Scientist: The target is the PrcB C-terminal domain-containing protein from Methylomonas methanica.

Target sequence: MSAISVILVIFTASDTYASQPDLGAIQHRFVEMGVGVERHHINSEEQWRAFWARFAMSDPPNIDFRNNDILVVLGGTQGSGGYSIHIKDVDSRPHRTVVRLLVCHPPKDSTEVTEVTSPYDVVLAPKLATPIDWITIEGCNQ

Starting binder: MKLVRFYGNGSSFEFFDSDKEDGLIYSIELEDKEDAERLMKIISTSSSEELIRKVEEFLEEVRSR

Folding the sequences together gives this model.
Amino acid sequence: MSAISVILVIFTASDTYASQPDLGAIQHRFVEMGVGVERHHINSEEQWRAFWARFAMSDPPNIDFRNNDILVVLGGTQGSGGYSIHIKDVDSRPHRTVVRLLVCHPPKDSTEVTEVTSPYDVVLAPKLATPIDWITIEGCNQ
Amino acid sequence: MKLVRFYGNGSSFEFFDSDKEDGLIYSIELEDKEDAERLMKIISTSSSEELIRKVEEFLEEVRSR
């Protein structure tokens, strides 16, 4: 029996005067600056701050790297929509982790809007065994 | 394993189990920046065993205001 729960929750903002950095702040910078294809296993605050500093002057969200790792995949800046990259599967084993990525391209006869995009995926995971084996699966239905 | 995907303007979170083909557990969109930052703190400081319980407690707290 699969216990699948899907809850969409929308909360109305209360007034706050504090301003904090968020992950949304750097995503538009991927497009503005142009990025290549990148895969990152971030397992320390130093690595996280170094990644964040490429895109923002603010501090990154505080992450406890004793218990967590971050996986960042950048699909590279593209001249159109219709591209995506997603971390599909993380298979952590005692001495290595296999990460499978699904990379999609627009269909060959696509009418996608011509605009600059930078597909990406950012996930928080428990601590992962190293090394990381990155496996790319091409195609939107895999 | 339980993963958290971040997307949107930093206020959207997906909690999913990568061991299952259809492993989505929660999809959460928060309009309040402070609530999103609090959820991020819960996510980043919780063990994977406690994560879902703490997220549920957080959501109950926010809904009760």

Colleague: Nothing here comes from binding measurements; every structure and outcome is a prediction.

Scientist: Do R to K at position 5 and F to H at position 6, in the binder's first strand, improve predicted affinity over the start?

Colleague: The start has no reliable pose, so neither old residue has known partners. And no, predicted affinity is poorer. The variant also lacks a reliable pose, so contacts offer no explanation.

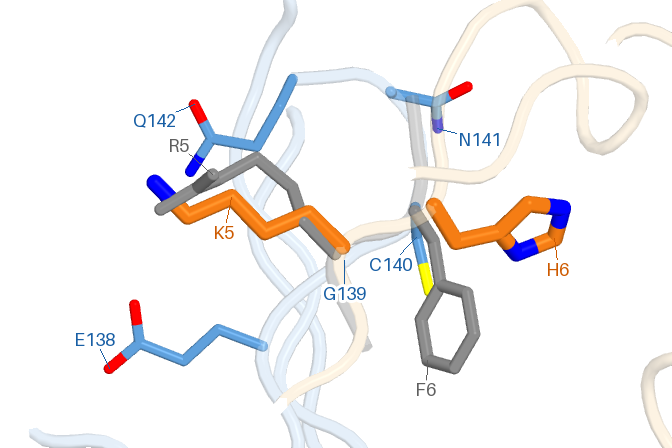
R to K at 5 and F to H at 6 near target E138 to Q142, with the old binder overlaid on the new pose, old side chains gray, new ones orange and target residues blue. Each close-up shows one of several predicted models, with close polar atoms joined by dashes; the text follows the consensus of the predictions, so the two can differ.

Scientist: Again from the start, take F to I at position 6 with G to D at loop position 10, both without known partners. Better, worse or a tie?

Colleague: Worse, by prediction. The placement stays uncertain, and neither mutation can be singled out.

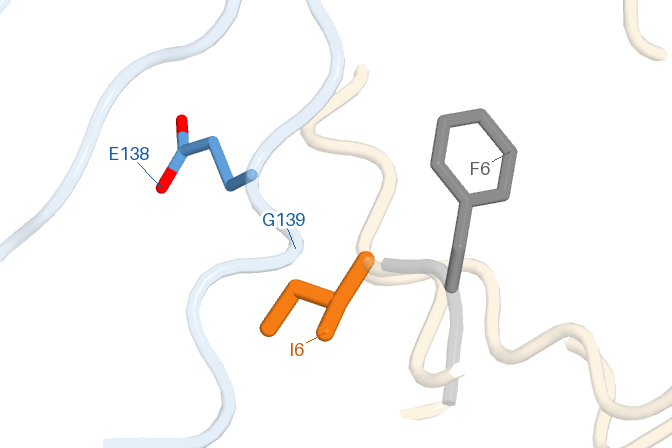
F to I at 6 near target E138 and G139, with the old binder overlaid on the new pose.

Scientist: Would K to L at position 2, another first-strand residue with no known partner, hurt binding?

Colleague: No, it should help, and it is carried forward. The binder now has a credible pose, with L2 just brushing target L124, A125 and P126. An uncharged side chain may suit that nonpolar stretch, though such faint contact explains little.

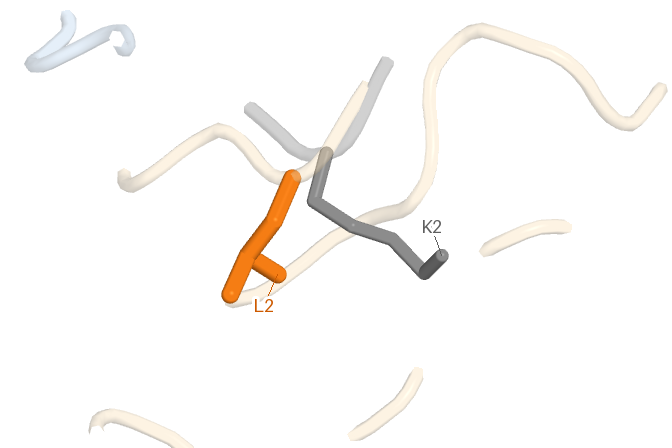
K to L at 2, with no target residue close enough to draw.

Scientist: Next come K to N at position 33 and S to G at 44, in the first helix, plus R to E at 63, in the second. K33 rests on target Q20. S44 hydrogen-bonds to the backbone of target N62 and D64 and leans on I63. R63 has no lasting contact. Is binding diminished?

Colleague: No, it is predicted to be greatly enhanced, and all three stay. N33 grazes target A18 and S19, and E63 meets target F11. G44 keeps the D64 bond and adds a backbone bond to target N68. Binder L3 and F6 gain packing on target V123 and V122, respectively. Glycine may let the helix end settle closer, but the credit belongs to the group.

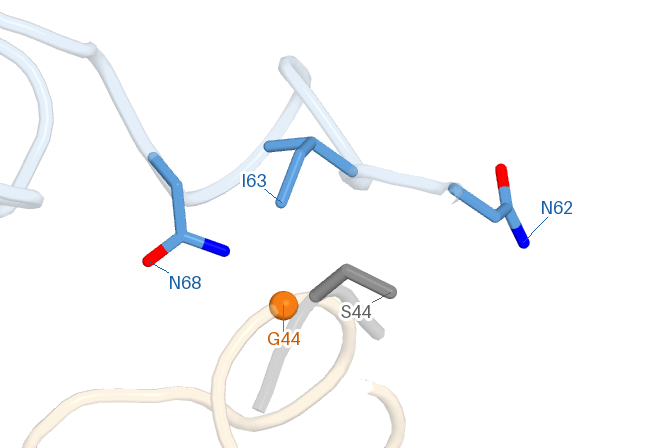
S to G at 44, with target N62, I63 and N68.

Scientist: E37, in the first helix, only skims target S19. With E to N at position 37, does the variant bind less or more avidly than the best design so far?

Colleague: More avidly in the prediction, so N37 is kept. It lies against target D22 and hydrogen-bonds to its backbone. Binder G10 gains a backbone bond to target Q27, and binder A36 settles on target P21. A neutral amide probably fits beside the acidic D22 better than another negative charge.

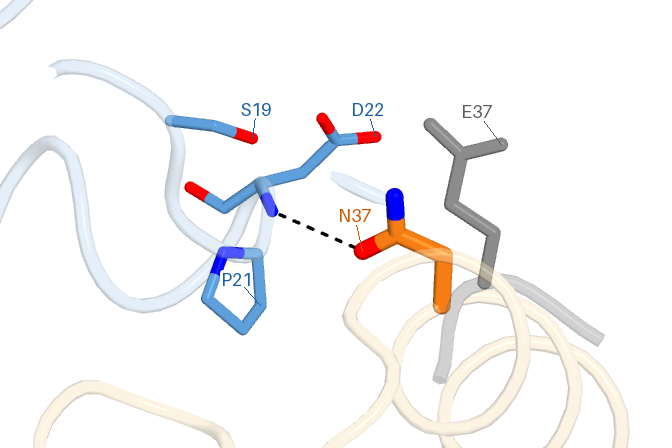
E to N at 37, with target S19, P21 and D22.

Scientist: Binder L3 nestles against target V90, V123 and A125, while E63 now has no stable partner. I claim that L to V at position 3 with E to F at 63 makes a better binder. Agree or disagree?

Colleague: Disagree; predicted binding is far worse, and the pose becomes unreliable. Valine may be too short for that hydrophobic patch, although an exposed phenylalanine at 63 could also contribute.

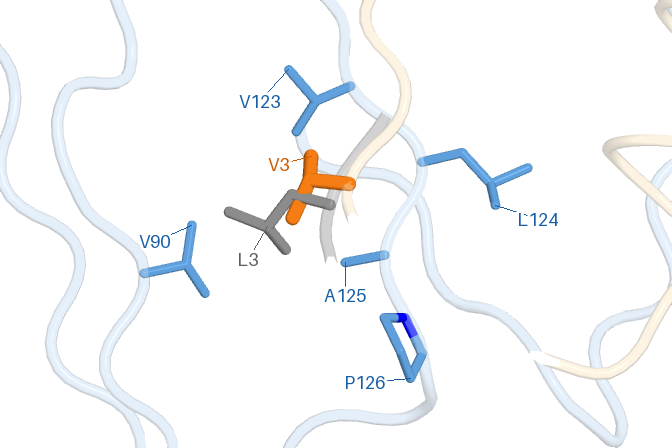
L to V at 3, with target V90 and V123 to P126.

Scientist: Binder R5 forms a salt bridge with target D121, lies against D121 and V123, and hydrogen-bonds to the I87 backbone. N37 holds target D22. Does R to K at position 5 with N to S at 37 improve affinity?

Colleague: No, predicted affinity is much poorer. K5 keeps the same contacts, but S37 only grazes target P21. Binder N9 and G10 lose their bonds to target Q27, and A36 leaves P21. That suggests serine cannot stand in for asparagine, without clearing the lysine.

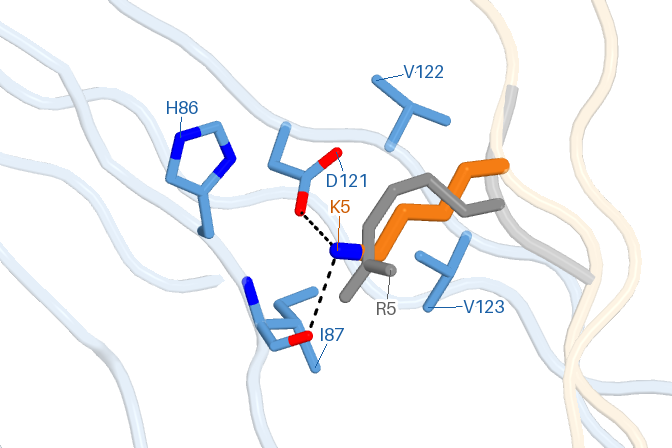
R to K at 5, with target H86, I87 and D121 to V123.

Scientist: Y7, in the first strand, hardly reaches target Y120. How would you tag Y to N at position 7: better, worse or tie?

Colleague: Far worse, as modelled. N7 brushes Y120 too, so the contacts don't explain it. Perhaps the aromatic ring supports the binder's own sheet, and asparagine is generally a poor strand former.

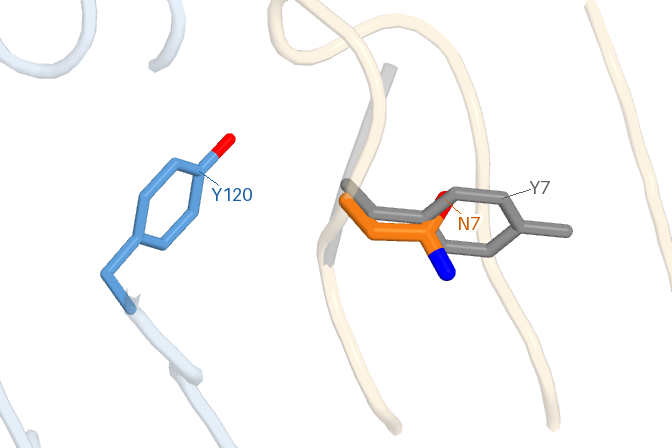
Y to N at 7, with target Y120.

Scientist: Binder L2 lightly touches target L124, A125 and P126. Would L to Y at position 2 hurt?

Colleague: Yes, it is predicted to hurt. Y2 grazes the same residues, leaving the cause unclear. Since leucine outdoes both lysine and tyrosine, a medium-sized aliphatic side chain seems to suit this spot.

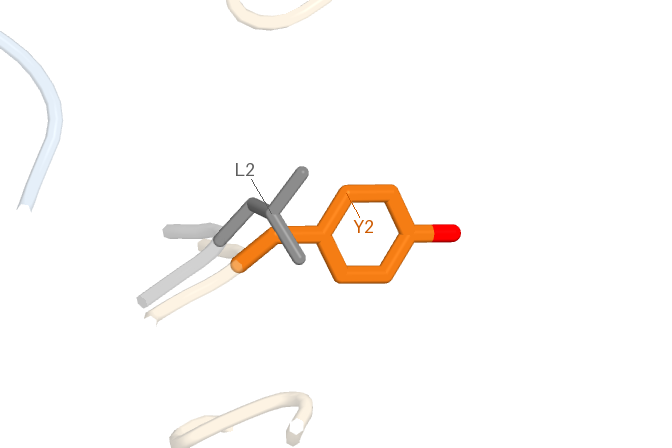
L to Y at 2, with no target residue near enough to show.

Scientist: L30, in the binder's third strand, makes no persistent target contact. Is binding diminished by L to A at position 30?

Colleague: Yes, the prediction has it diminished. A30 has no steady partner either, but the pose shifts. Binder N9 and G10 lose their bonds to target Q27, and N37 its bond to target D22. Leucine may brace the fold that positions them.

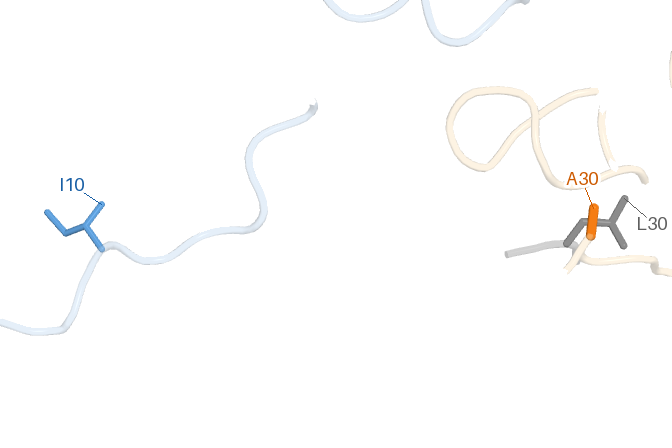
L to A at 30, with target I10.

Scientist: Binder F6 sits against target L23, V122 and L124 and pairs backbones with V122. F15, in the second strand, has no regular target contact. Is binding less or more avid with F to I at position 6 and F to L at 15?

Colleague: More avid, as computed, and both are carried forward. I6 retains L23 and the V122 pairing, gives up the other packing, and gains a backbone bond to target Q27. L15 stays off the interface, while binder N37 now also rests on target P21. The smaller, strand-favoring isoleucine may allow a closer fit, but L15 could share the credit. Isoleucine's earlier loss came alongside D10, in a binder without a reliable pose.

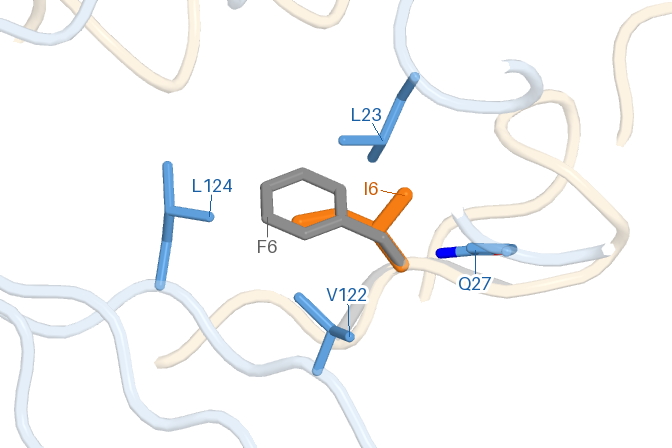
F to I at 6, with target L23, Q27, V122 and L124.

Scientist: Binder R5 still engages target I87, D121 and V123. My claim is that R to L at position 5 improves binding. Do you agree?

Colleague: I disagree; it is expected to bind far worse, with no dependable pose. Leucine can supply neither the salt bridge nor a side-chain hydrogen bond, which probably help anchor the strand.

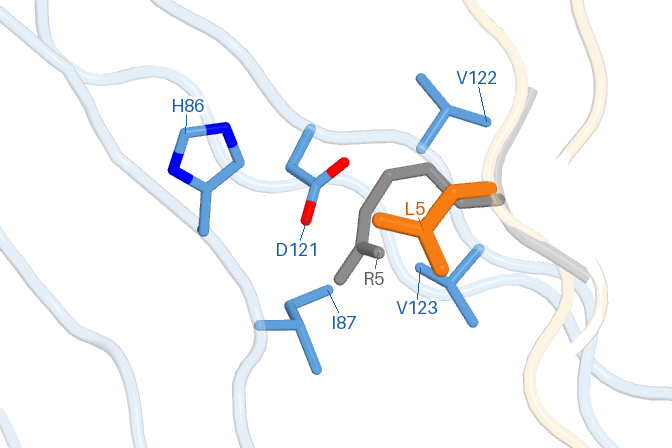
R to L at 5, with the variant overlaid on the earlier pose beside target H86, I87 and D121 to V123.

Scientist: Binder G10 bonds to target Q27 through its backbone. Does G to H at position 10 give better affinity than the best design so far?

Colleague: No, poorer predicted affinity. H10 leans on target D22 instead. Binder I6 and N9 lose their Q27 bonds, and N9 its bond to target G24. The loop may need glycine's flexibility, which would also fit the earlier loss involving aspartate here.

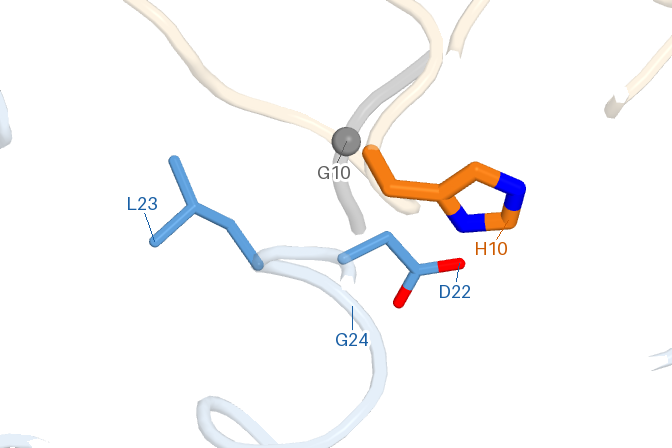
G to H at 10 near target D22, L23 and G24, with the old binder overlaid on the new pose.

Scientist: Now take L to F at position 3, N to R at 9 and A to G at 36. L3 covers target V90, V123 and A125, N9's backbone bonds to target G24 and Q27, and A36 touches target P21. Better, worse or tie?

Colleague: Far worse in the prediction, with no trustworthy pose. Phenylalanine might crowd the patch, arginine might disturb the loop, and glycine might loosen the helix. These effects can't be separated.

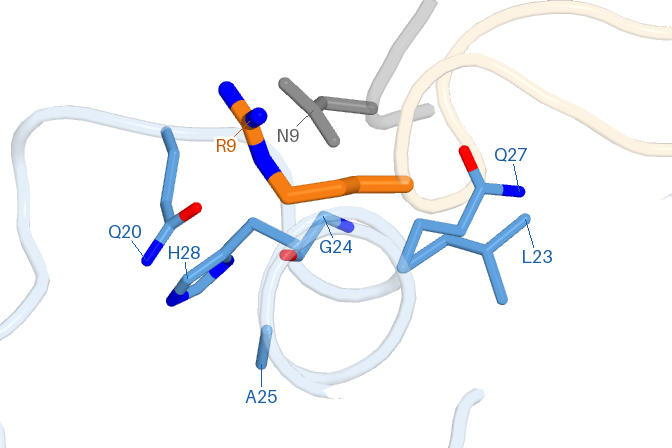
N to R at 9, with the variant overlaid on the earlier pose near target Q20, L23, G24, A25, Q27 and H28.

Scientist: Would I to Y at position 6, S to D at loop position 18 and N to K at 33 hurt together? I6 contacts target L23, Q27 and V122, S18 bonds to target V90's backbone, and N33 now lies on target Q20 and P21.

Colleague: Yes, they are predicted to hurt badly. Y6 packs as phenylalanine did and lacks the Q27 bond. D18 keeps the V90 bond, while K33 merely brushes target Y17. Binder N9 and G10 lose Q27, and A36 loses P21. The larger residues at 6 and 33 may displace the binder, though neither is tested alone.

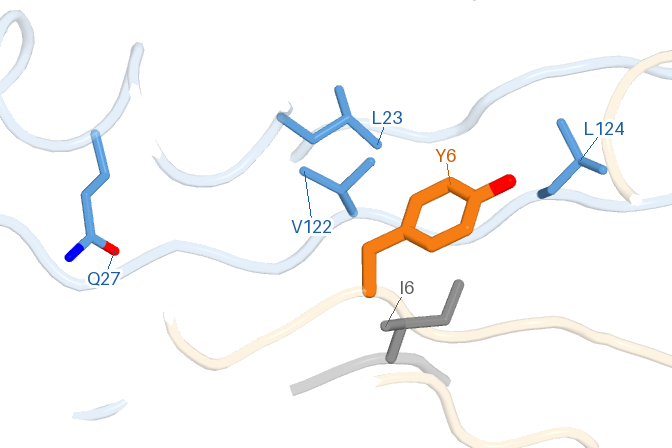
I to Y at 6, with target L23, Q27, V122 and L124.

Scientist: Binder G8, in the loop, only skims target Q27 and Y120. Is binding diminished with G to S at position 8?

Colleague: Yes, sharply, according to the prediction. S8 presses on Y120, but binder I6 and N9 lose their Q27 bonds, and N9 its G24 bond. Even a small side chain seems to disturb this loop.

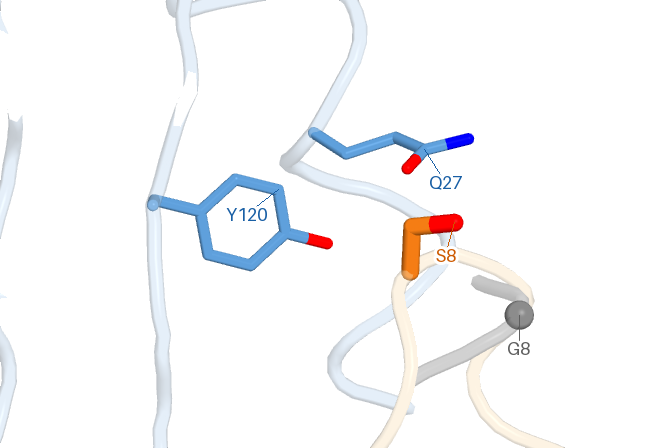
G to S at 8 near target Q27 and Y120, with the old binder overlaid on the new pose.

Scientist: Which design is best overall, and what does this target want?

Colleague: The best carries L2, I6, L15, N33, N37, G44 and E63. It has a confidently modelled interface and far better predicted binding than the start.

Final binder: MLLVRIYGNGSSFELFDSDKEDGLIYSIELEDNEDANRLMKIIGTSSSEELIRKVEEFLEEVESR

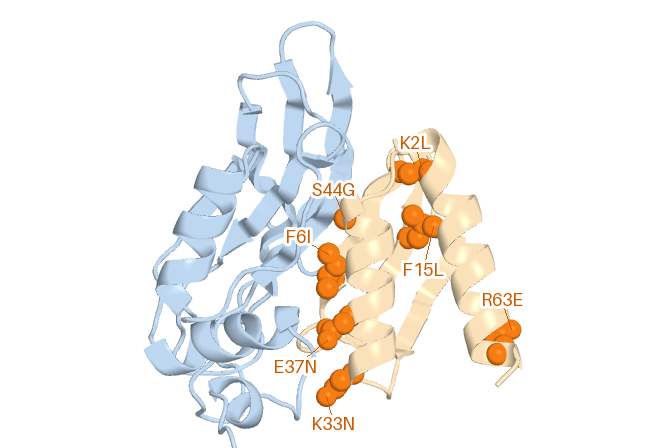
The final complex, with the target pale blue, the binder pale orange and side chains that differ from the start as orange spheres.

Colleague: The predictions favor a binder strand that pairs with the target's, V4 with target L124 and I6 with target V122. Along it, they favor leucine at 3 on target V90, V123 and A125, a positive side chain at 5 facing target D121, and isoleucine at 6 against target L23. The following loop, G8, N9 and G10, does best with both glycines intact, preserving backbone bonds to target G24 and Q27.

On the binder's first helix, they favor compact N33, A36 and N37 along target Q20 to D22, with a neutral amide at 37. Binder M40 rests on target P61 and L124, and G44 bonds to target D64 and N68. Binder M1, S18 and S46 add contacts at the edges. Preferences at 3, 6, 9, 33, 36 and 44 rest on combined mutations and are less certain.

The predictions argue against removing the charge at 5, adding side chains at 8 or 10, putting lysine or tyrosine at 2, and shrinking Y7 or L30, which matter despite having little or no target contact.